# A minibinder against Spiroplasma thioredoxin

The target was thioredoxin from Spiroplasma, one of a family of small proteins that reduce disulfide bonds.

Target sequence: MSNILKVSKNDELDKAIQENKYVVLDFYADWCGPCKALAPVIQDVSKELDDVTFIKIDVDHAEELKNLFKISSIPTLVYFKNGQEVNKTFGFIPKPTLLNNVNNLKSDNK

Starting binder, 89 residues: SEEADERYVLQYPFHVQQYEQDKRRLRRTRREVRRLRRSGEDPERLEELEEIARAYKEYLDPMKDPLPKQKEEAERRLRRLRRARRRNR

Structure prediction before any mutation:
Amino acid sequence: MSNILKVSKNDELDKAIQENKYVVLDFYADWCGPCKALAPVIQDVSKELDDVTFIKIDVDHAEELKNLFKISSIPTLVYFKNGQEVNKTFGFIPKPTLLNNVNNLKSDNK
Amino acid sequence: SEEADERYVLQYPFHVQQYEQDKRRLRRTRREVRRLRRSGEDPERLEELEEIARAYKEYLDPMKDPLPKQKEEAERRLRRLRRARRRNR
Repeated sequence: MSNILKVSKNDELDKAIQENKYVVLDFYADWCGPCKALAPVIQDVSKELDDVTFIKIDVDHAEELKNLFKISSIPTLVYFKNGQEVNKTFGFIPKPTLLNNVNNLKSDNK
Repeated sequence: SEEADERYVLQYPFHVQQYEQDKRRLRRTRREVRRLRRSGEDPERLEELEEIARAYKEYLDPMKDPLPKQKEEAERRLRRLRRARRRNR
């Protein structure tokens, strides 16, 4: 859990995105089964990759952020590099898939 | 609390939308699993899809369909909010 933050406010989120080179947002809710399945996947990846910051956003307690990102399904992962959104994925993904997406985030070919 | 009731009522349409999207994703995922099992191609993709299907299956058990209970709860909370607002006028 060393690089996992929980954020509900826009100013907190903006600060985290600007201060960290690689950021992945996880929009979730406690009632969402696939989100619960994704949580341990995120935990595992965060332990393996100490240069990526994961930010959990509870859509039930962060209405402003849910609206700002126009979240229409959960879980939704939003990938940032150098303060810029570069990728977005929808629904549960297994650990190998998340690792691949994050490693692609770091690739010079994008 | 009144705040919790408001949050639940406002979020109920999103819960319904999400549940229906998840049902569609599970159906599509199971279809592709069957296709890959028949063809024998791409075993890494098959393993990925089987893990995805497991993540949705427990949540979407047809015998545990949450929508009727969620609808009833949303209606109950809305009635409670309406009563509280009349008293506080």

The site ran from the target's Trp31, Gly33, Pro34 and Ala37 across its loops around Asp60, Ser72 to Ile74, and Gly91 to Pro94, offering hydrophobic side chains and exposed backbone. The binder met it with two helices. Nothing was tested at the bench, so all structures and outcomes are computed predictions.

## Variant 1

With binder glutamine 11 to serine, glutamate 48 to valine and glutamate 51 to leucine, predicted affinity was on par with the start. Hydrogen bonds to target Asp60 and Thr97 disappeared, suggesting neither was essential, while both new hydrophobic residues rested on target Pro94. The start remained the current lead.

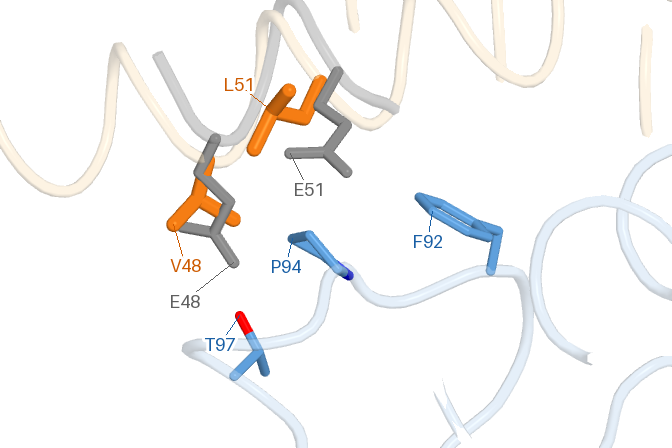
Glutamate 48 to valine and glutamate 51 to leucine near target Phe92, Pro94 and Thr97, with old side chains gray, new ones orange and target residues blue. These views use one predicted model apiece and draw its polar contacts as dashes; the text follows the consensus of the predictions, so the two can differ.

## Variant 2

Mutating glutamate 48 to methionine and tyrosine 56 to leucine greatly reduced modelled binding. On helix 2, Leu56 still reached target Pro34 but lost tyrosine's packing and backbone hydrogen bond with target Phe92. That probably mattered more than Met48's lost bond, which variant 1 had also lacked.

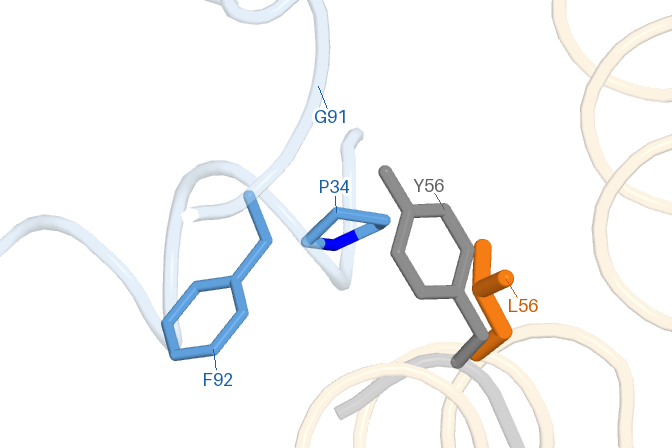
Tyrosine 56 to leucine near target Pro34 and Phe92.

## Variant 3

After arginine 7 to tyrosine, phenylalanine 14 to leucine and tyrosine 59 to leucine, binding was predicted to weaken. On helix 1, Phe14 had spanned target Trp31, Lys66 and Ser72 to Ile74; the smaller leucine reached only Trp31 and Ser72. Neither Tyr7 nor Leu59 made lasting contact.

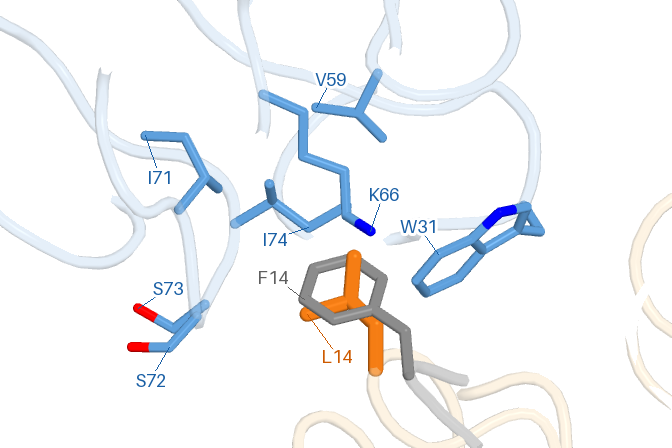
Phenylalanine 14 to leucine near target Trp31, Lys66 and Ser72.

## Variant 4

With glutamine 17 to histidine, glutamate 48 to isoleucine and tyrosine 56 to valine, computed affinity declined sharply. All three original side chains had hydrogen-bonded to the target, but the variant could not be placed reliably, leaving no new contacts to interpret.

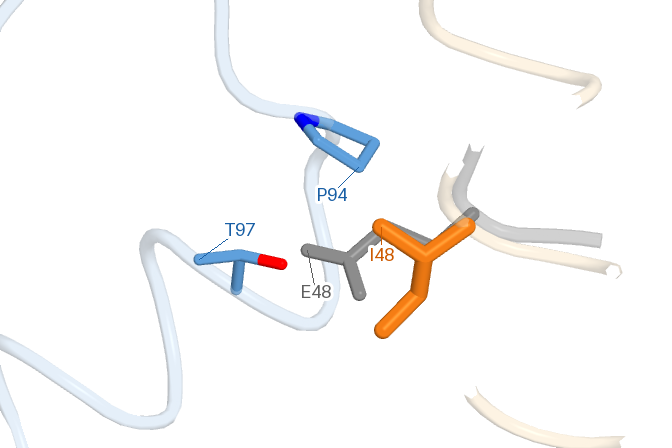
Glutamate 48 to isoleucine near target Pro94 and Thr97.

## Variant 5

Mutating arginine 7 to lysine and glutamine 18 to phenylalanine greatly reduced predicted binding. Phe18 could not replace glutamine's hydrogen bond to the target's Ile74 backbone. Binder Phe14, one turn away, also lost target Ser72 to Ile74, perhaps crowded by the new ring.

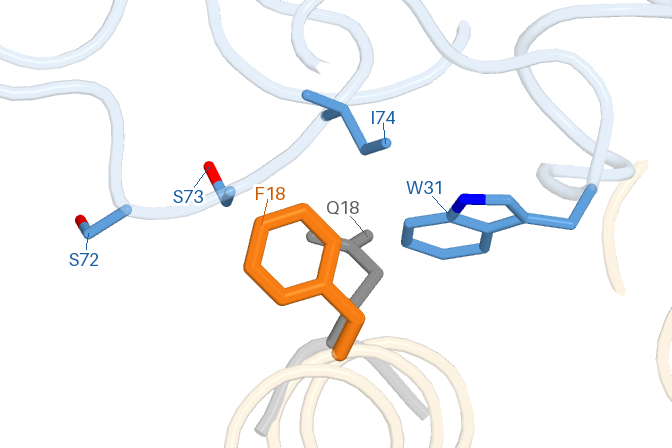
Glutamine 18 to phenylalanine near target Trp31 and Ile74.

## Variant 6

After glutamine 11 to tyrosine, phenylalanine 14 to asparagine and alanine 55 to glutamine, expected binding was far weaker. The binder sat differently, with new hydrogen bonds to target Lys66, Ser72 and Lys95. These apparently could not replace the broad packing of its Phe14 ring.

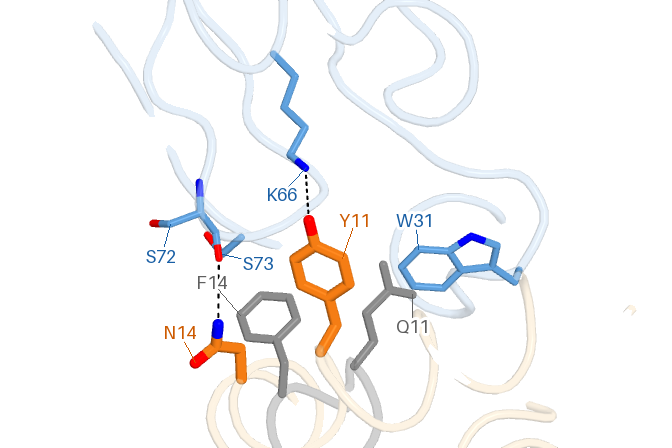
Phenylalanine 14 to asparagine and glutamine 11 to tyrosine near target Trp31, Lys66 and Ser72, with the old binder overlaid on the new pose.

## Variant 7

With alanine 55 to isoleucine and tyrosine 59 to serine, computed affinity improved. Ile55 kept target Phe92 and added Ala37, plausibly filling hydrophobic space that alanine left open. Ser59 still lay against target Gly33 and Pro34. Neither mutation was tested alone, and both entered the current lead.

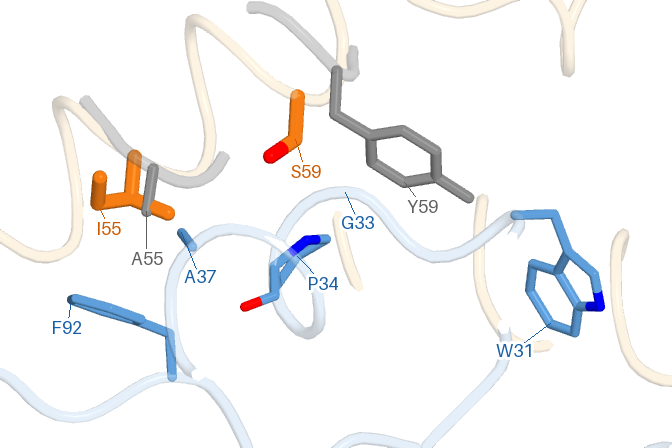
Alanine 55 to isoleucine and tyrosine 59 to serine near target Pro34, Ala37 and Phe92.

## Variant 8

Mutating glutamine 21 to aspartate, glutamate 48 to arginine and glutamate 51 to lysine reduced modelled binding relative to the new lead. The shorter Asp21 lost the hydrogen bond to the target's Ser72 backbone, Arg48 lost the one to target Thr97, and Lys51 left target Pro94.

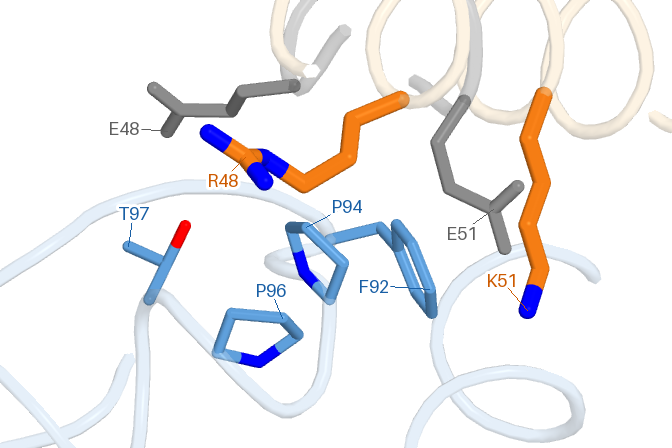
Glutamate 48 to arginine and glutamate 51 to lysine near target Pro94 and Thr97.

## Variant 9

After glutamine 18 to glutamate and isoleucine 55 to methionine, predicted binding fell. Both positions kept their contacts, so the cause was unclear, although binder Arg25 traded its backbone bonds for one to target Ser73. Partly burying Glu18's charge may have been costly.

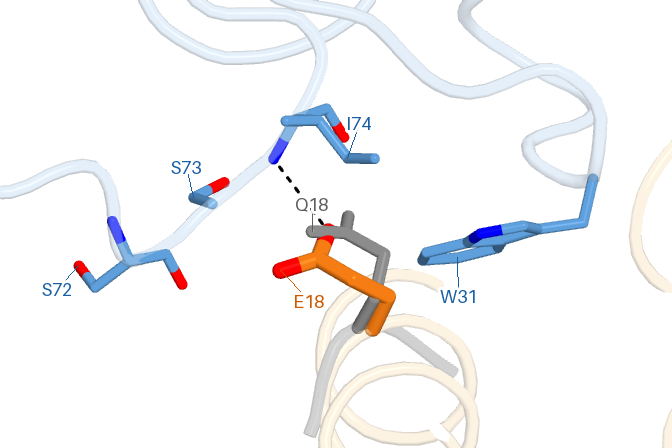
Glutamine 18 to glutamate near target Trp31, Ser73 and Ile74.

## Variant 10

With glutamine 18 to leucine, glutamate 51 to aspartate and tyrosine 56 to histidine, computed affinity dropped steeply. Leu18 could not hydrogen-bond to target Ile74, and binder Phe14 slipped off target Trp31 and Ile74. His56 kept the backbone bond to target Phe92 but no longer packed against it.

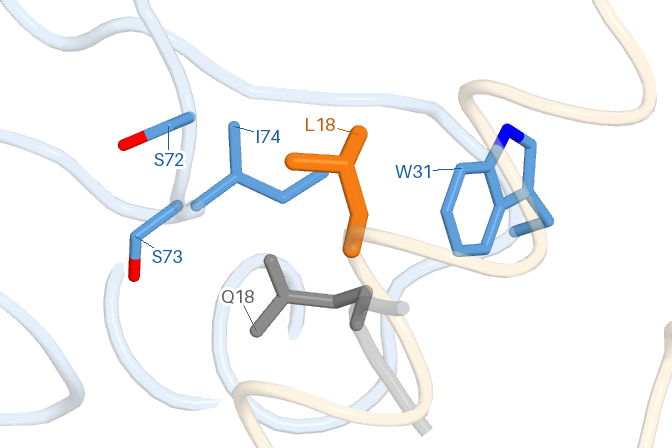
Glutamine 18 to leucine near target Trp31 and Ile74.

## Variant 11

Mutating phenylalanine 14 to glutamine, arginine 25 to lysine and glutamate 51 to phenylalanine reduced predicted binding. Gln14 only grazed target Lys66, and Lys25 lost arginine's backbone bonds. New packing between Phe51 and target Phe92 apparently did not compensate.

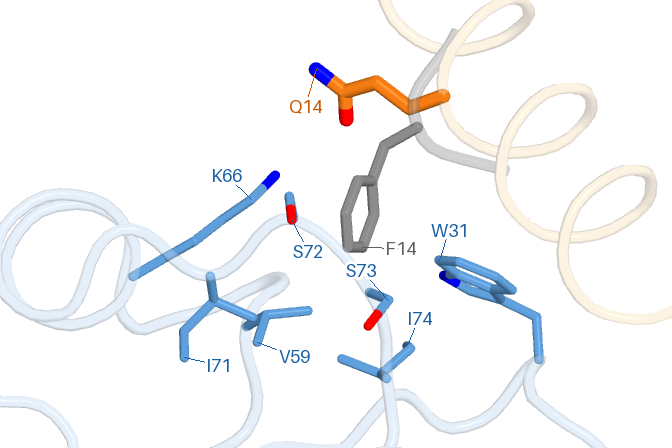
Phenylalanine 14 to glutamine near target Trp31, Lys66 and Ile74.

## Variant 12

After glutamine 17 to glutamate, glutamine 18 to glutamate and glutamine 21 to methionine, modelled binding was much weaker. Glu18 held its contacts, but Met21 could not bond to target Ser72, and binder His15 and Arg25 lost hydrogen bonds too. Two added acids may have suited this uncharged target loop poorly.

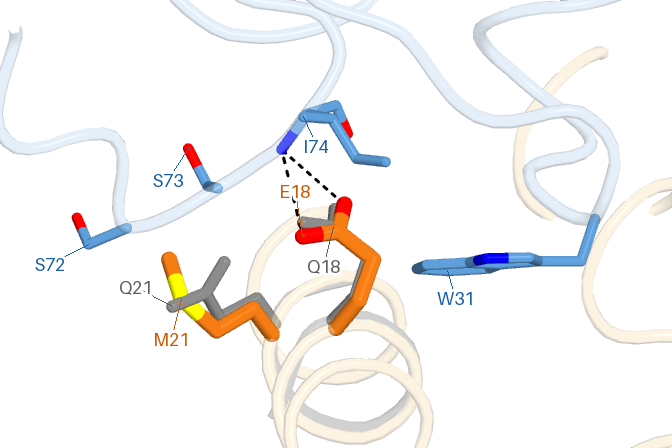
Glutamine 18 to glutamate and glutamine 21 to methionine near target Ser72 to Ile74.

## Variant 13

With glutamine 18 to tyrosine, arginine 25 to valine and isoleucine 55 to methionine, predicted affinity fell far below the current lead's. Tyr18 lost the bond to target Ile74, and Val25 made no lasting contact. Binder Phe14 lost target Trp31, Lys66 and Ser72, again suggesting crowding by a ring at 18.

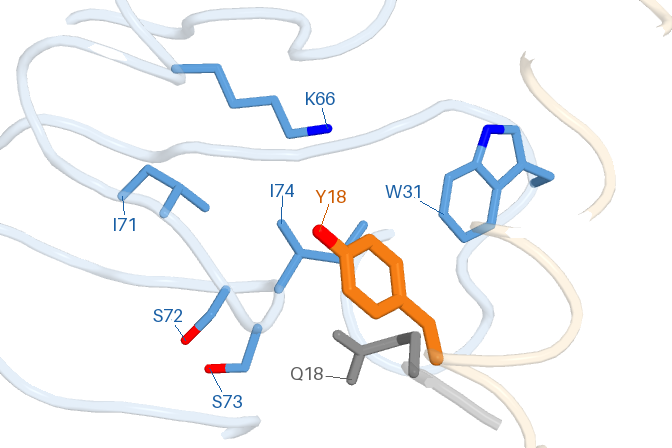
Glutamine 18 to tyrosine near target Trp31, Ser72 and Ile74.

## Variant 14

Mutating phenylalanine 14 to isoleucine, glutamate 51 to phenylalanine and tyrosine 56 to valine greatly reduced computed binding. No dependable arrangement of the complex emerged, so contacts could not explain it, though each helix had given up an interface ring.

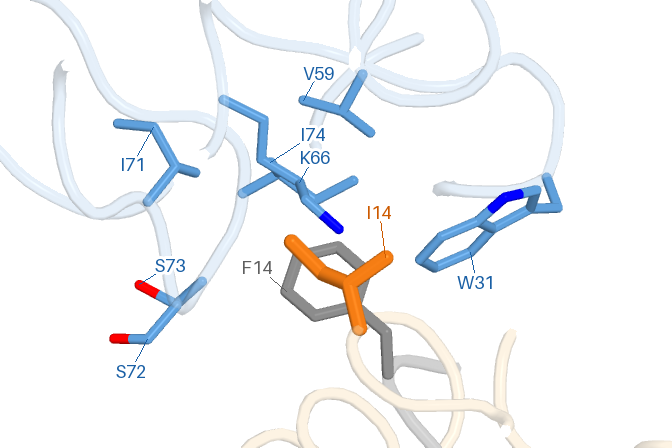
Phenylalanine 14 to isoleucine near target Trp31, Lys66 and Ile74.

## Variant 15

After arginine 25 to phenylalanine and glutamate 48 to phenylalanine, expected binding was weaker. Phe25 lost arginine's bonds to the target's Phe90 and Phe92 backbone. Phe48 lay on target Pro94 while binder Glu51 and Ile52 came off it, possibly displaced by the ring.

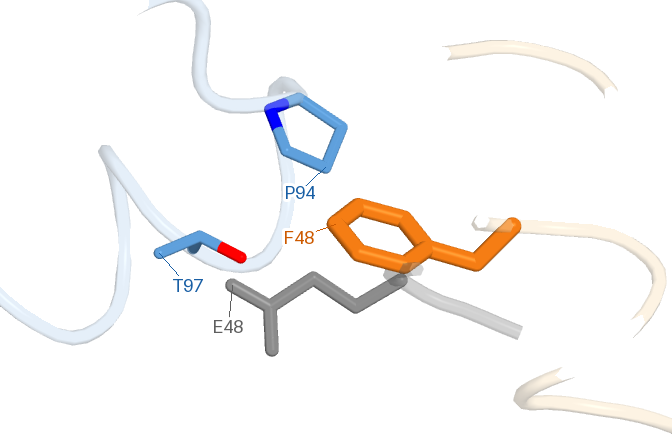
Glutamate 48 to phenylalanine near target Pro94 and Thr97.

## Variant 16

With glutamine 11 to serine, histidine 15 to glutamine and glutamine 70 to lysine, predicted affinity improved. Ser11 brushed target Trp31 and Asp60, Gln15 packed against Trp31 without histidine's hydrogen bond, and Lys70 stayed off the interface. Binder Arg7 gained packing on target His61. These small shifts did not clearly explain the gain; all three mutations were carried forward.

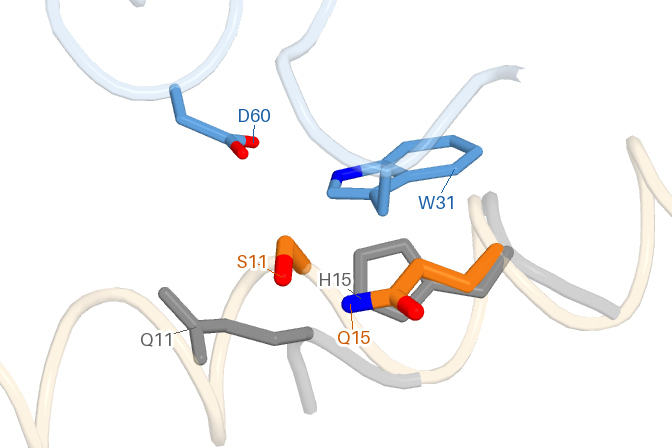
Histidine 15 to glutamine and glutamine 11 to serine near target Trp31 and Asp60.

## Variant 17

Mutating the binder's arginine 25 to isoleucine, proline 66 to lysine and arginine 89 to glutamine improved modelled binding. None of the new residues held contact with the target, and Arg25's bond to target Phe90 was lost. Elsewhere, Ser11 gained hydrogen bonds to target Trp31 and Asp60, and Ile52 regained target Phe92. The benefit may have been indirect, perhaps from removing a proline within helix 2. All three joined the current lead.

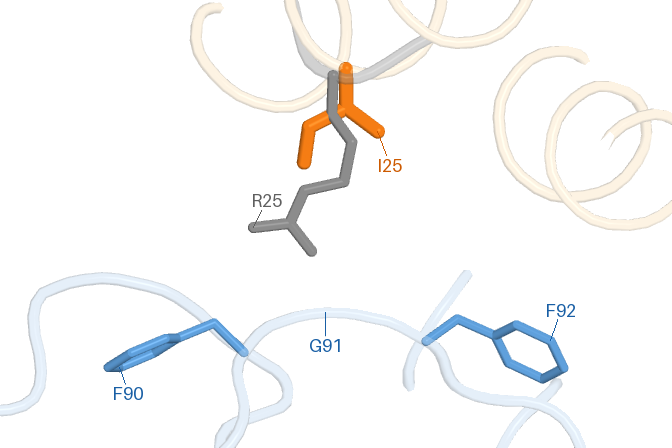
Arginine 25 to isoleucine near target Phe90, Gly91 and Phe92.

## Variant 18

After glutamine 15 to phenylalanine, aspartate 22 to tyrosine and isoleucine 55 to tyrosine, predicted binding was far weaker. Tyr22 bonded to the target's Ile74 backbone, but Tyr55 lost target Pro34, and binder Arg7 and Ser11 lost their hydrogen bonds. Three added rings may have been too bulky.

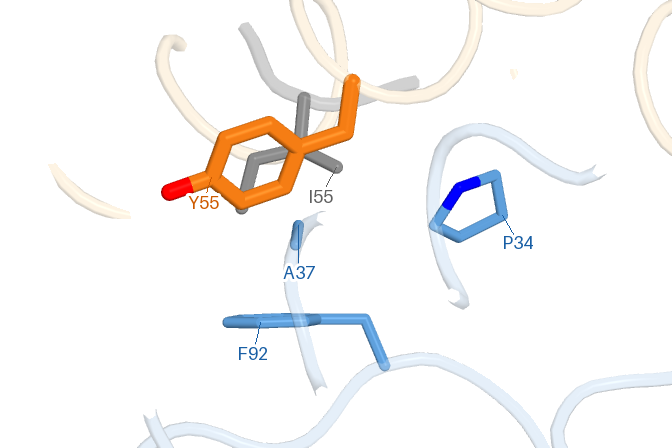
Isoleucine 55 to tyrosine near target Pro34, Ala37 and Phe92.

## Variant 19

With phenylalanine 14 to asparagine and glutamine 15 to histidine, computed affinity declined sharply. Asn14 merely skimmed target Lys66, and binder Ser11 lost its hydrogen bonds. His15 still met target Trp31, as in earlier leads, making the missing phenyl ring the likelier cause.

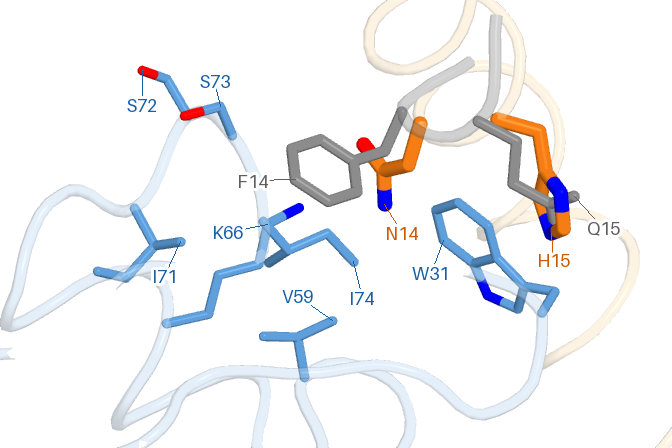
Phenylalanine 14 to asparagine and glutamine 15 to histidine near target Trp31, Lys66 and Ile74.

## The final design and what the predictions favor

Variant 17 was the best design, with predicted binding far better than the start's. It combined the mutations of variants 7, 16 and 17.

Final sequence: SEEADERYVLSYPFQVQQYEQDKRILRRTRREVRRLRRSGEDPERLEELEEIARIYKESLDPMKDKLPKKKEEAERRLRRLRRARRRNQ

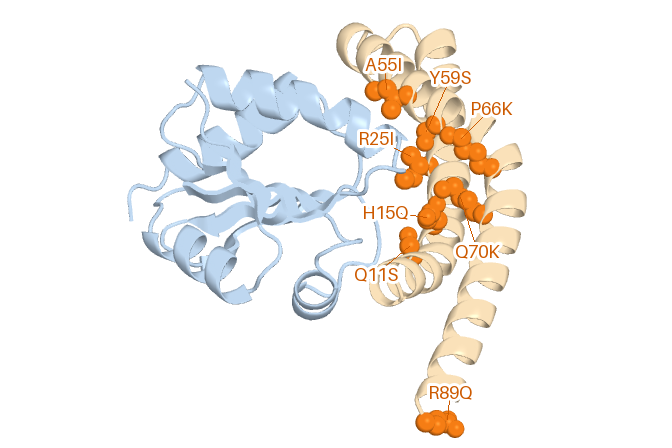
The final complex, with the target pale blue, the binder pale orange and side chains that differ from the start as orange spheres.

On helix 1, the predictions favored phenylalanine at 14, spanning target Trp31, Lys66 and the Ser72 to Ile74 loop, and a neutral glutamine at 18, bonded to that loop's backbone. Polar Arg7, Ser11, Gln15 and Gln17 supplied the surrounding contacts. On helix 2, they favored tyrosine at 56, packing on target Pro34 and Phe92 and bonding to the latter's backbone, with isoleucines at 52 and 55 and serine sufficing at 59.

The predictions disfavored smaller or polar replacements at 14, acidic or hydrophobic residues at 18, smaller residues at 56, and several new rings at once. Hydrogen bonds from binder positions 25 and 48 appeared dispensable. Because every variant combined mutations, these preferences for single positions remain inferences.